Researcher: Which surface does this nanobody cover on its target, a type II RelE/ParE family toxin from Myroides?

Target: MNYTKNMTYNIVILPSAIHDLDAIFEYYFLISKRILNSFKKEFDKTLKVLKSNPFFQIRYNDIRAISIKKFPYVIFFRVDPYKQMIHIVAVFNTSQNSDKYPV

Starting binder: QVQLVESGGGLVQAGGSLRLSCTASGRTANSFRTAWFRQAPGKEREFLATVFRLTNFAYYMDSVKGRFTISRDKGKNTVYLQMDSLKPEDTAVYYCTASDRRDRNIKYWGQGTQVTVSS

Predicted complex (target, then binder):
Amino acid sequence: MNYTKNMTYNIVILPSAIHDLDAIFEYYFLISKRILNSFKKEFDKTLKVLKSNPFFQIRYNDIRAISIKKFPYVIFFRVDPYKQMIHIVAVFNTSQNSDKYPV
Amino acid sequence: QVQLVESGGGLVQAGGSLRLSCTASGRTANSFRTAWFRQAPGKEREFLATVFRLTNFAYYMDSVKGRFTISRDKGKNTVYLQMDSLKPEDTAVYYCTASDRRDRNIKYWGQGTQVTVSS
């Protein structure tokens, strides 16, 4: 049975994640504008996946994670199913110390 | 310290355009990030767009991509948000922000400028 209406989540990128993105954008800009654009594209694709289905496995507390394809980064996020909201909390390199992970 | 003043808000009909300005005074070092947020009544403050000061590279949320354009005046401490094809759901208080690149929290917020889009 098809849904007659798709339940889509709204995304809010929190200041902490904007900080992470600025650092990543600057890093890839110094390497190649083409690689930076590829990262932006893969990041946007990942957000689009979350908008339609954000219920990835909880990693700890109420925080979930999804990997960005082609890049060594993971998006950490929370889901508020009552408000149909996704809060993007962090974007961390996969090699970062887990003690720095968001709470 | 840094002070931010937004201007250019107002009442506009759907399909119309507005240009917001964000003027920084005080320390305006190249290391500060500038971003635009908005907050509609009863909703959380949401990120819209950012521009890197050093590279003039911009990132936009999908909700505004293609309709909003962030830019800066190289000769002045002013960042602009050109808003085209405005919709009633764009009605909100719009804020510009500045942060040191090493701070995970936004340190400076403007007072905000009201944008109201009538149908």

Modeller: A mostly helical face mixing hydrophobic and charged side chains, plus parts of the neighbouring strands. The structures are computed, and every binding change reflects a prediction about the interface, not a measurement. Numbering is sequential along each chain, with no antibody scheme.

Researcher: Take leucine in place of Phe52, isoleucine in place of Thr55 and glutamate in place of Tyr59, in the binder's CDR2. Phe52 rests on target Asp22, Phe25 and Glu26, and Thr55 on target Phe29. Tyr59 meets target Phe25, Lys40 and Phe43 and hydrogen-bonds to Asp44. Does this mutant bind more poorly?

Modeller: Yes, far more poorly in the prediction, so the starting design stays. No reliable pose emerges. Glutamate may be repelled by target Asp44, but the edits cannot be separated.

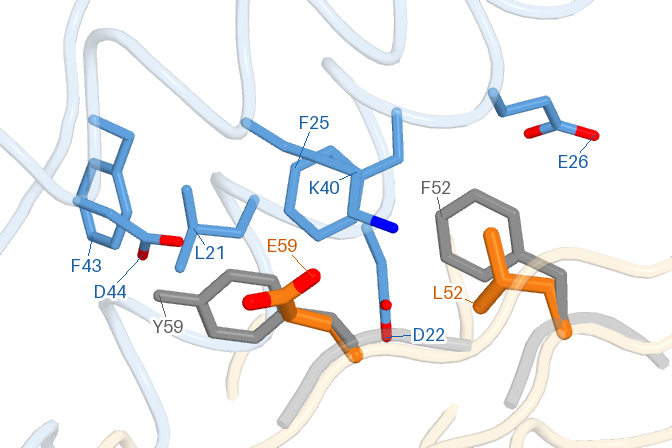
Glutamate in place of Tyr59 and leucine in place of Phe52, overlaid on the earlier pose near target Asp22, Phe25 and Asp44, with old side chains gray, new ones orange and target residues blue. Only one of the repeated predictions is pictured each time, with dashes for its possible hydrogen bonds; the description keeps to bonds found in a majority of the models.

Researcher: Could tyrosine in place of Phe32, a CDR1 residue with no stable target contact, weaken the interaction?

Modeller: Unlikely; predicted binding stays similar, and the edit is dropped. Tyrosine finds no lasting partner either.

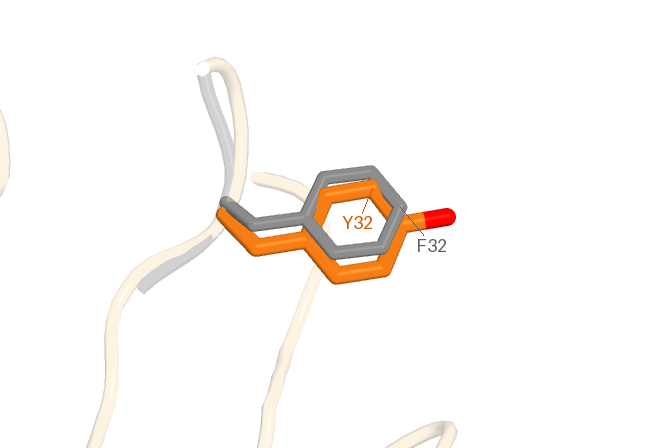
Tyrosine in place of Phe32, with no target residue close enough to draw.

Researcher: Verdict on asparagine in place of Thr50, methionine in place of Tyr59 and threonine in place of Arg102? Thr50 grazes target Asp22, Tyr59 bonds to target Asp44, and Arg102 brushes target His19.

Modeller: Detrimental, as modelled. Asn50 and Thr102 make only glancing contact. Met59 lies against target Leu21 and Phe25 but gives up Lys40, Phe43 and Asp44, and binder Ala58 loses its backbone bond to target Lys40. Losing tyrosine is a plausible cause, though not isolated here.

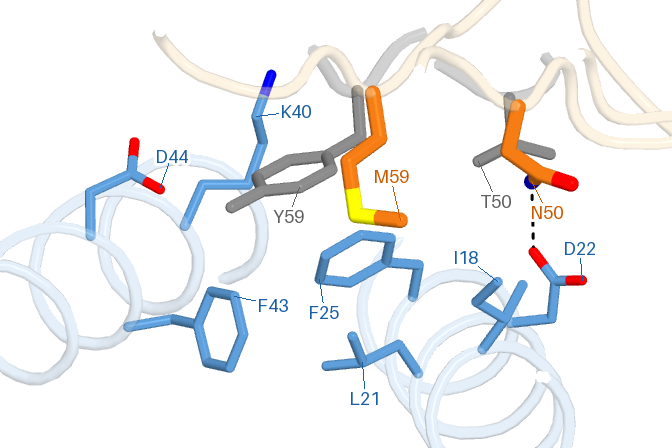
Methionine in place of Tyr59 and asparagine in place of Thr50, with target Ile18, Leu21, Asp22, Phe25 and Asp44.

Researcher: Consider lysine in place of both Phe52 and Tyr59, the rings touching target Phe25. Is my colleague right to expect poorer binding?

Modeller: Yes, predicted binding is far poorer, with no dependable pose. Flexible, charged chains probably replace this aromatic packing badly, even with target acids nearby.

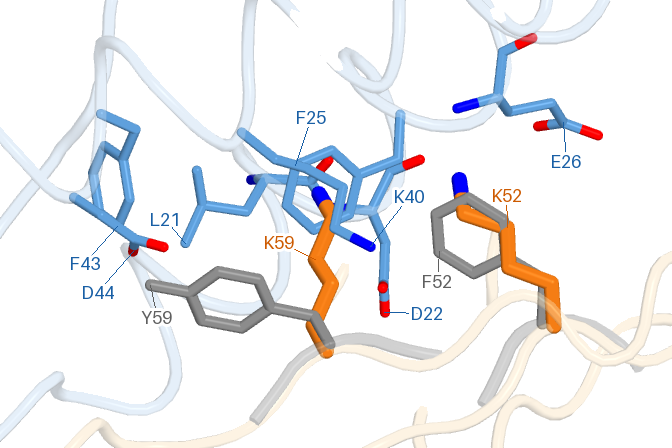
Lysine in place of Phe52 and Tyr59, overlaid on the earlier pose beside target Asp22, Phe25, Glu26, Lys40 and Asp44.

Researcher: Could glycine in place of Ala58, whose backbone hydrogen-bonds to target Lys40, weaken the interaction?

Modeller: Unlikely; computed binding is comparable, and alanine stays. Glycine makes the same bond, which needs no side chain.

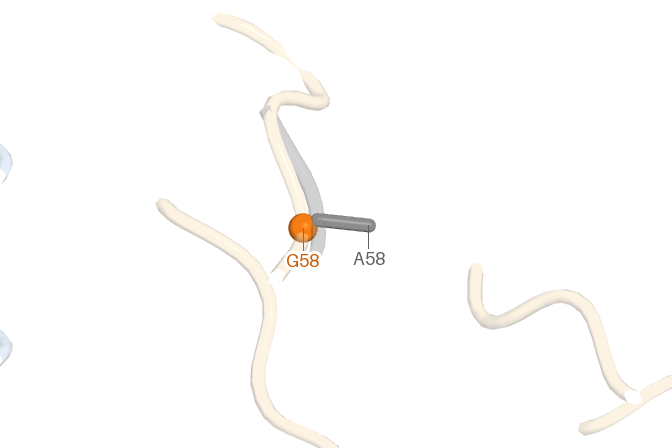
Glycine in place of Ala58, with no target residue close enough to draw.

Researcher: Verdict on tryptophan in place of Phe52, which covers target Asp22, Phe25 and Glu26?

Modeller: Neutral in the prediction, and not kept. The larger ring lies on target Glu26 and Phe29, apparently trading one patch for another of similar value.

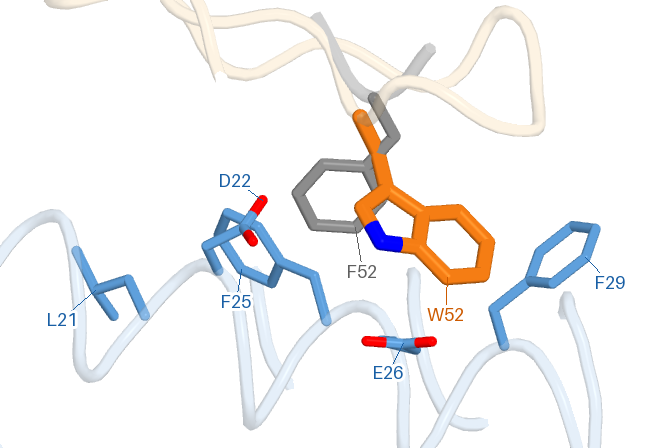
Tryptophan in place of Phe52, with target Asp22, Phe25, Glu26 and Phe29.

Researcher: Phenylalanine in place of Tyr59 removes the hydroxyl that bonds to target Asp44. Is this mutant a poorer binder than the best design so far?

Modeller: Yes, it is predicted to be. The ring still meets target Phe25, Lys40 and Phe43 and adds Ile13, but leaves Asp44. Binder Ala58 loses its bond to target Lys40, and some framework packing goes. This lone edit suggests that the hydroxyl anchors the ring and helps seat its neighbours.

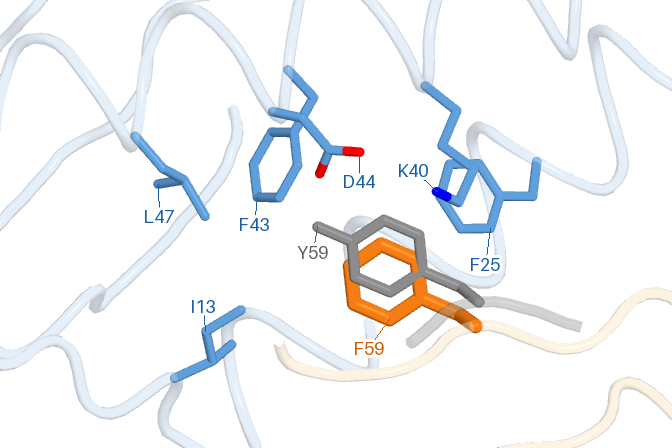
Phenylalanine in place of Tyr59, with target Ile13, Phe25, Lys40, Phe43 and Asp44.

Researcher: Could glycine in place of Asn30, which has no persistent target contact from CDR1, weaken the interaction?

Modeller: Unlikely; expected binding is similar, presumably because glycine also stays out of the interface. The starting design remains the best design so far.

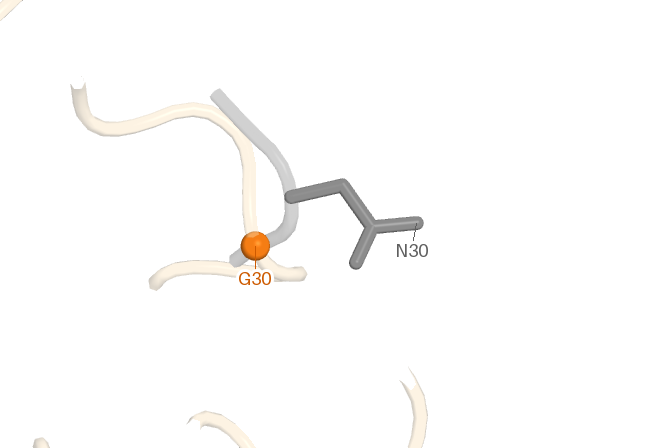
Glycine in place of Asn30, with no target residue close enough to draw.

Researcher: Verdict on glutamine in place of Lys107, a CDR3 residue without a regular target partner?

Modeller: Beneficial, as predicted binding improves, and it is carried forward. Gln107 settles against target Pro15, as do binder Phe37 and Trp109, while binder Ile106 leaves it and Phe37 leaves target Ile18. Binder Arg104 switches its hydrogen bond from the backbone of target Ser16 to that of Val89. An uncharged side chain may sit more easily beside proline's nonpolar ring.

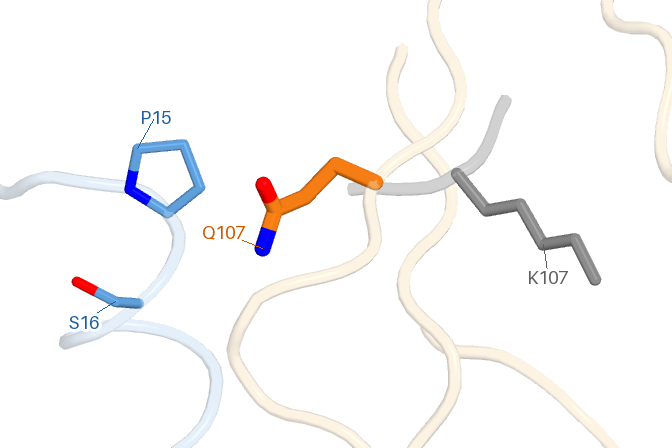
Glutamine in place of Lys107, with target Pro15 and Ser16.

Researcher: Binder Ser99 has no consistent target contact. Does asparagine in place of Ser99 bind more poorly, as my colleague thinks?

Modeller: No, modelled binding is comparable, so serine stays. Asn99 hydrogen-bonds to the backbone of target Pro15 and touches His19. The contacts do not explain why these additions bring no gain.

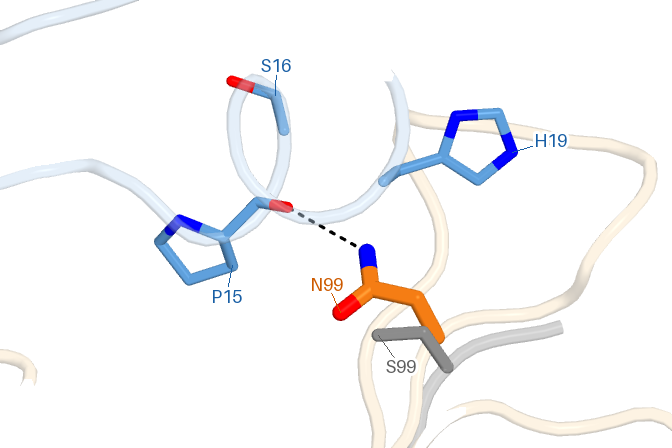
Asparagine in place of Ser99, with target Pro15, Ser16 and His19.

Researcher: Could phenylalanine in place of Tyr59, with threonine in place of Arg101, weaken the interaction? Tyr59 bonds to target Asp44, and Arg101's backbone to target His19.

Modeller: Yes, the prediction is weaker binding. Thr101 preserves the backbone bond, but Phe59 loses target Asp44, and binder Lys65 ends up near the like-charged target Lys40. Both effects also follow phenylalanine alone, which points to the missing hydroxyl.

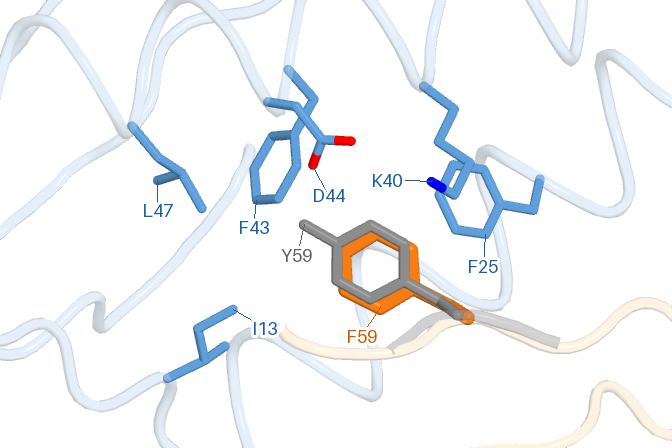
Phenylalanine in place of Tyr59, with target Phe25, Lys40, Phe43 and Asp44.

Researcher: Verdict on glutamine in place of Arg33, leucine in place of Tyr59 and alanine in place of Arg104? The old residues pair with target Asp22, Asp44 and Asp20 respectively, and Arg104 also contacts target Ser16, His19, Val89 and Phe92.

Modeller: Detrimental by prediction, and the pose shifts. Gln33 touches target Ile18, Leu59 target Ile13, and Ala104 only target His19. Losing the salt bridges and the tyrosine's hydrogen bond probably loosens the fit, but each edit's share is unknown.

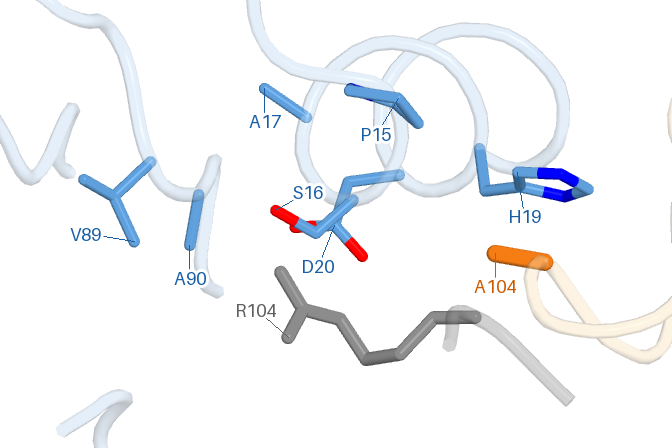
Alanine in place of Arg104, with target Ser16, His19, Asp20 and Val89.

Researcher: Binder Asp103 only skims target His19. Is it true that serine in place of Asp103 gives poorer binding?

Modeller: No, computed binding is about the same, and the edit is left behind. Serine skims the same histidine, so this position seems peripheral.

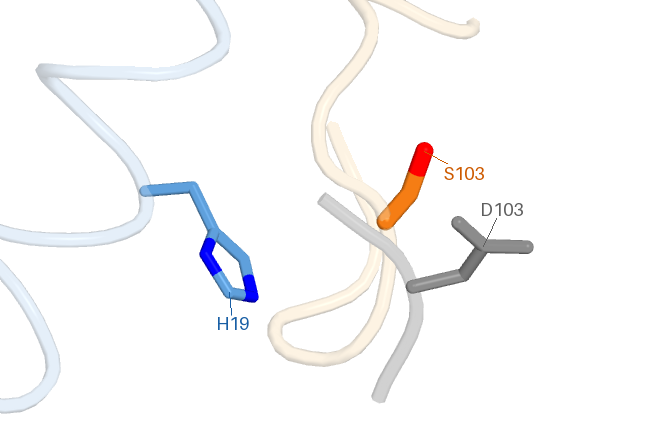
Serine in place of Asp103, with target His19.

Researcher: Could tyrosine in place of Phe32, valine in place of Phe57 and threonine in place of Ala58 weaken the interaction? Phe32 has no steady partner, Phe57 lies on target Leu36 and Lys40, and Ala58 now only grazes that lysine.

Modeller: Unlikely; they are predicted to strengthen it, and all are carried forward. Val57 fits against target Phe29 and Leu36, and Thr58 restores the backbone bond to target Lys40. Tyr32 still lacks stable contact and is neutral alone, so the CDR2 pair is the likelier source. Both are beta-branched and may steady an extended backbone.

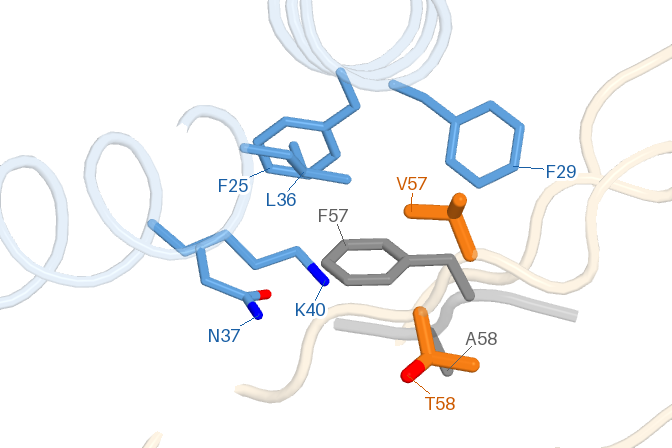
Valine in place of Phe57 and threonine in place of Ala58, with target Phe29, Leu36 and Lys40.

Researcher: Verdict on isoleucine in place of Phe52 and arginine in place of Leu54? Phe52 covers target Asp22, Phe25 and Glu26, while Leu54 makes no lasting contact.

Modeller: Beneficial in the prediction, and both are kept. Ile52 covers the same residues, and Arg54 forms a salt bridge with target Glu26. Binder Thr50 gains a hydrogen bond to target Asp22, while binder Arg33 exchanges its salt bridge there for a bond to target His19's backbone and contact with Ala23. Positive charge beside this acidic patch plausibly helps, though neither edit is isolated.

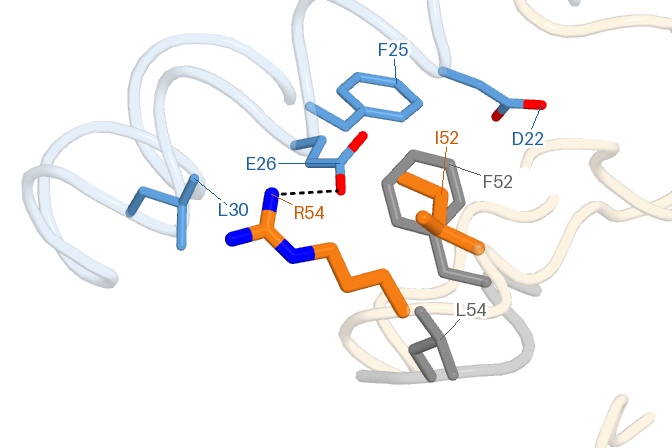
Isoleucine in place of Phe52 and arginine in place of Leu54, with target Asp22, Phe25, Glu26 and Leu30.

Researcher: Consider proline in place of Arg104 and tyrosine in place of Ile106. Arg104 bridges to target Asp20 and contacts Ser16, His19, Val89 and Phe92, while binder Ile106 now has no steady partner. Is my colleague right to expect poorer binding?

Modeller: Yes, predicted binding is far poorer, and neither edit is kept. There is no trustworthy pose to inspect. Proline removes the charge and may distort CDR3, but the bulky tyrosine could also contribute.

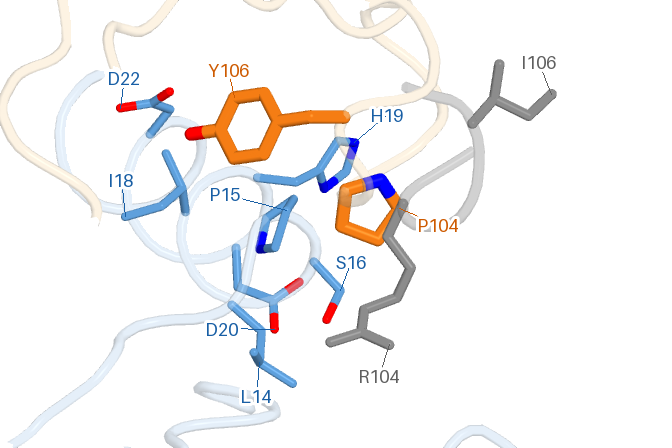
Proline in place of Arg104 and tyrosine in place of Ile106, overlaid on the earlier pose near target Pro15, Ser16, His19 and Asp20.

Researcher: Which design is best overall?

Modeller: The one carrying Tyr32, Ile52, Arg54, Val57, Thr58 and Gln107. Its predicted binding is far better than the starting design's, and its interface is modelled with confidence.

Final binder: QVQLVESGGGLVQAGGSLRLSCTASGRTANSYRTAWFRQAPGKEREFLATVIRRTNVTYYMDSVKGRFTISRDKGKNTVYLQMDSLKPEDTAVYYCTASDRRDRNIQYWGQGTQVTVSS

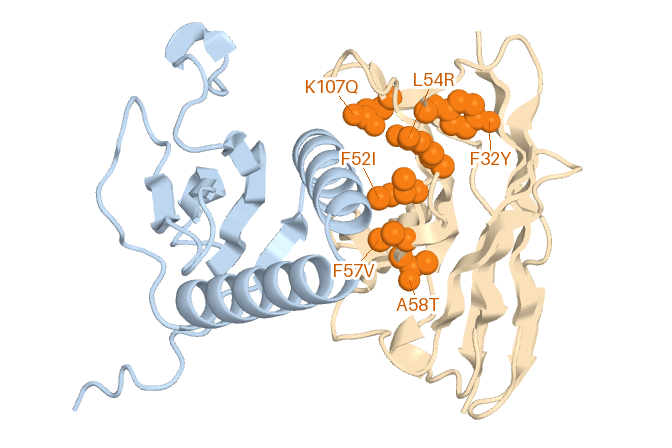
The whole final complex, with the target pale blue, the binder pale orange and side chains that differ from the start as orange spheres.

Researcher: What does this target want from a binder?

Modeller: The predictions most clearly favor tyrosine at binder position 59, its ring against target Phe25, Lys40 and Phe43 and its hydroxyl on Asp44. Binder position 52 suits a hydrophobic residue, with phenylalanine, tryptophan and isoleucine all accommodated. Binder Val57 and Thr58 are favored together, covering target Phe29 and Leu36 and bonding through the backbone to Lys40.

The favored design also meets target Glu26 with binder Arg33, Arg54 and Arg101, target Asp20 with binder Arg104, and target Pro15 with the binder's neutral Gln107 and framework aromatics. Single edits at binder positions 30, 32 and 103 change little. The predictions argue against replacing Tyr59 and, less certainly because those edits come in combinations, against lysine at position 52 or removing Arg104.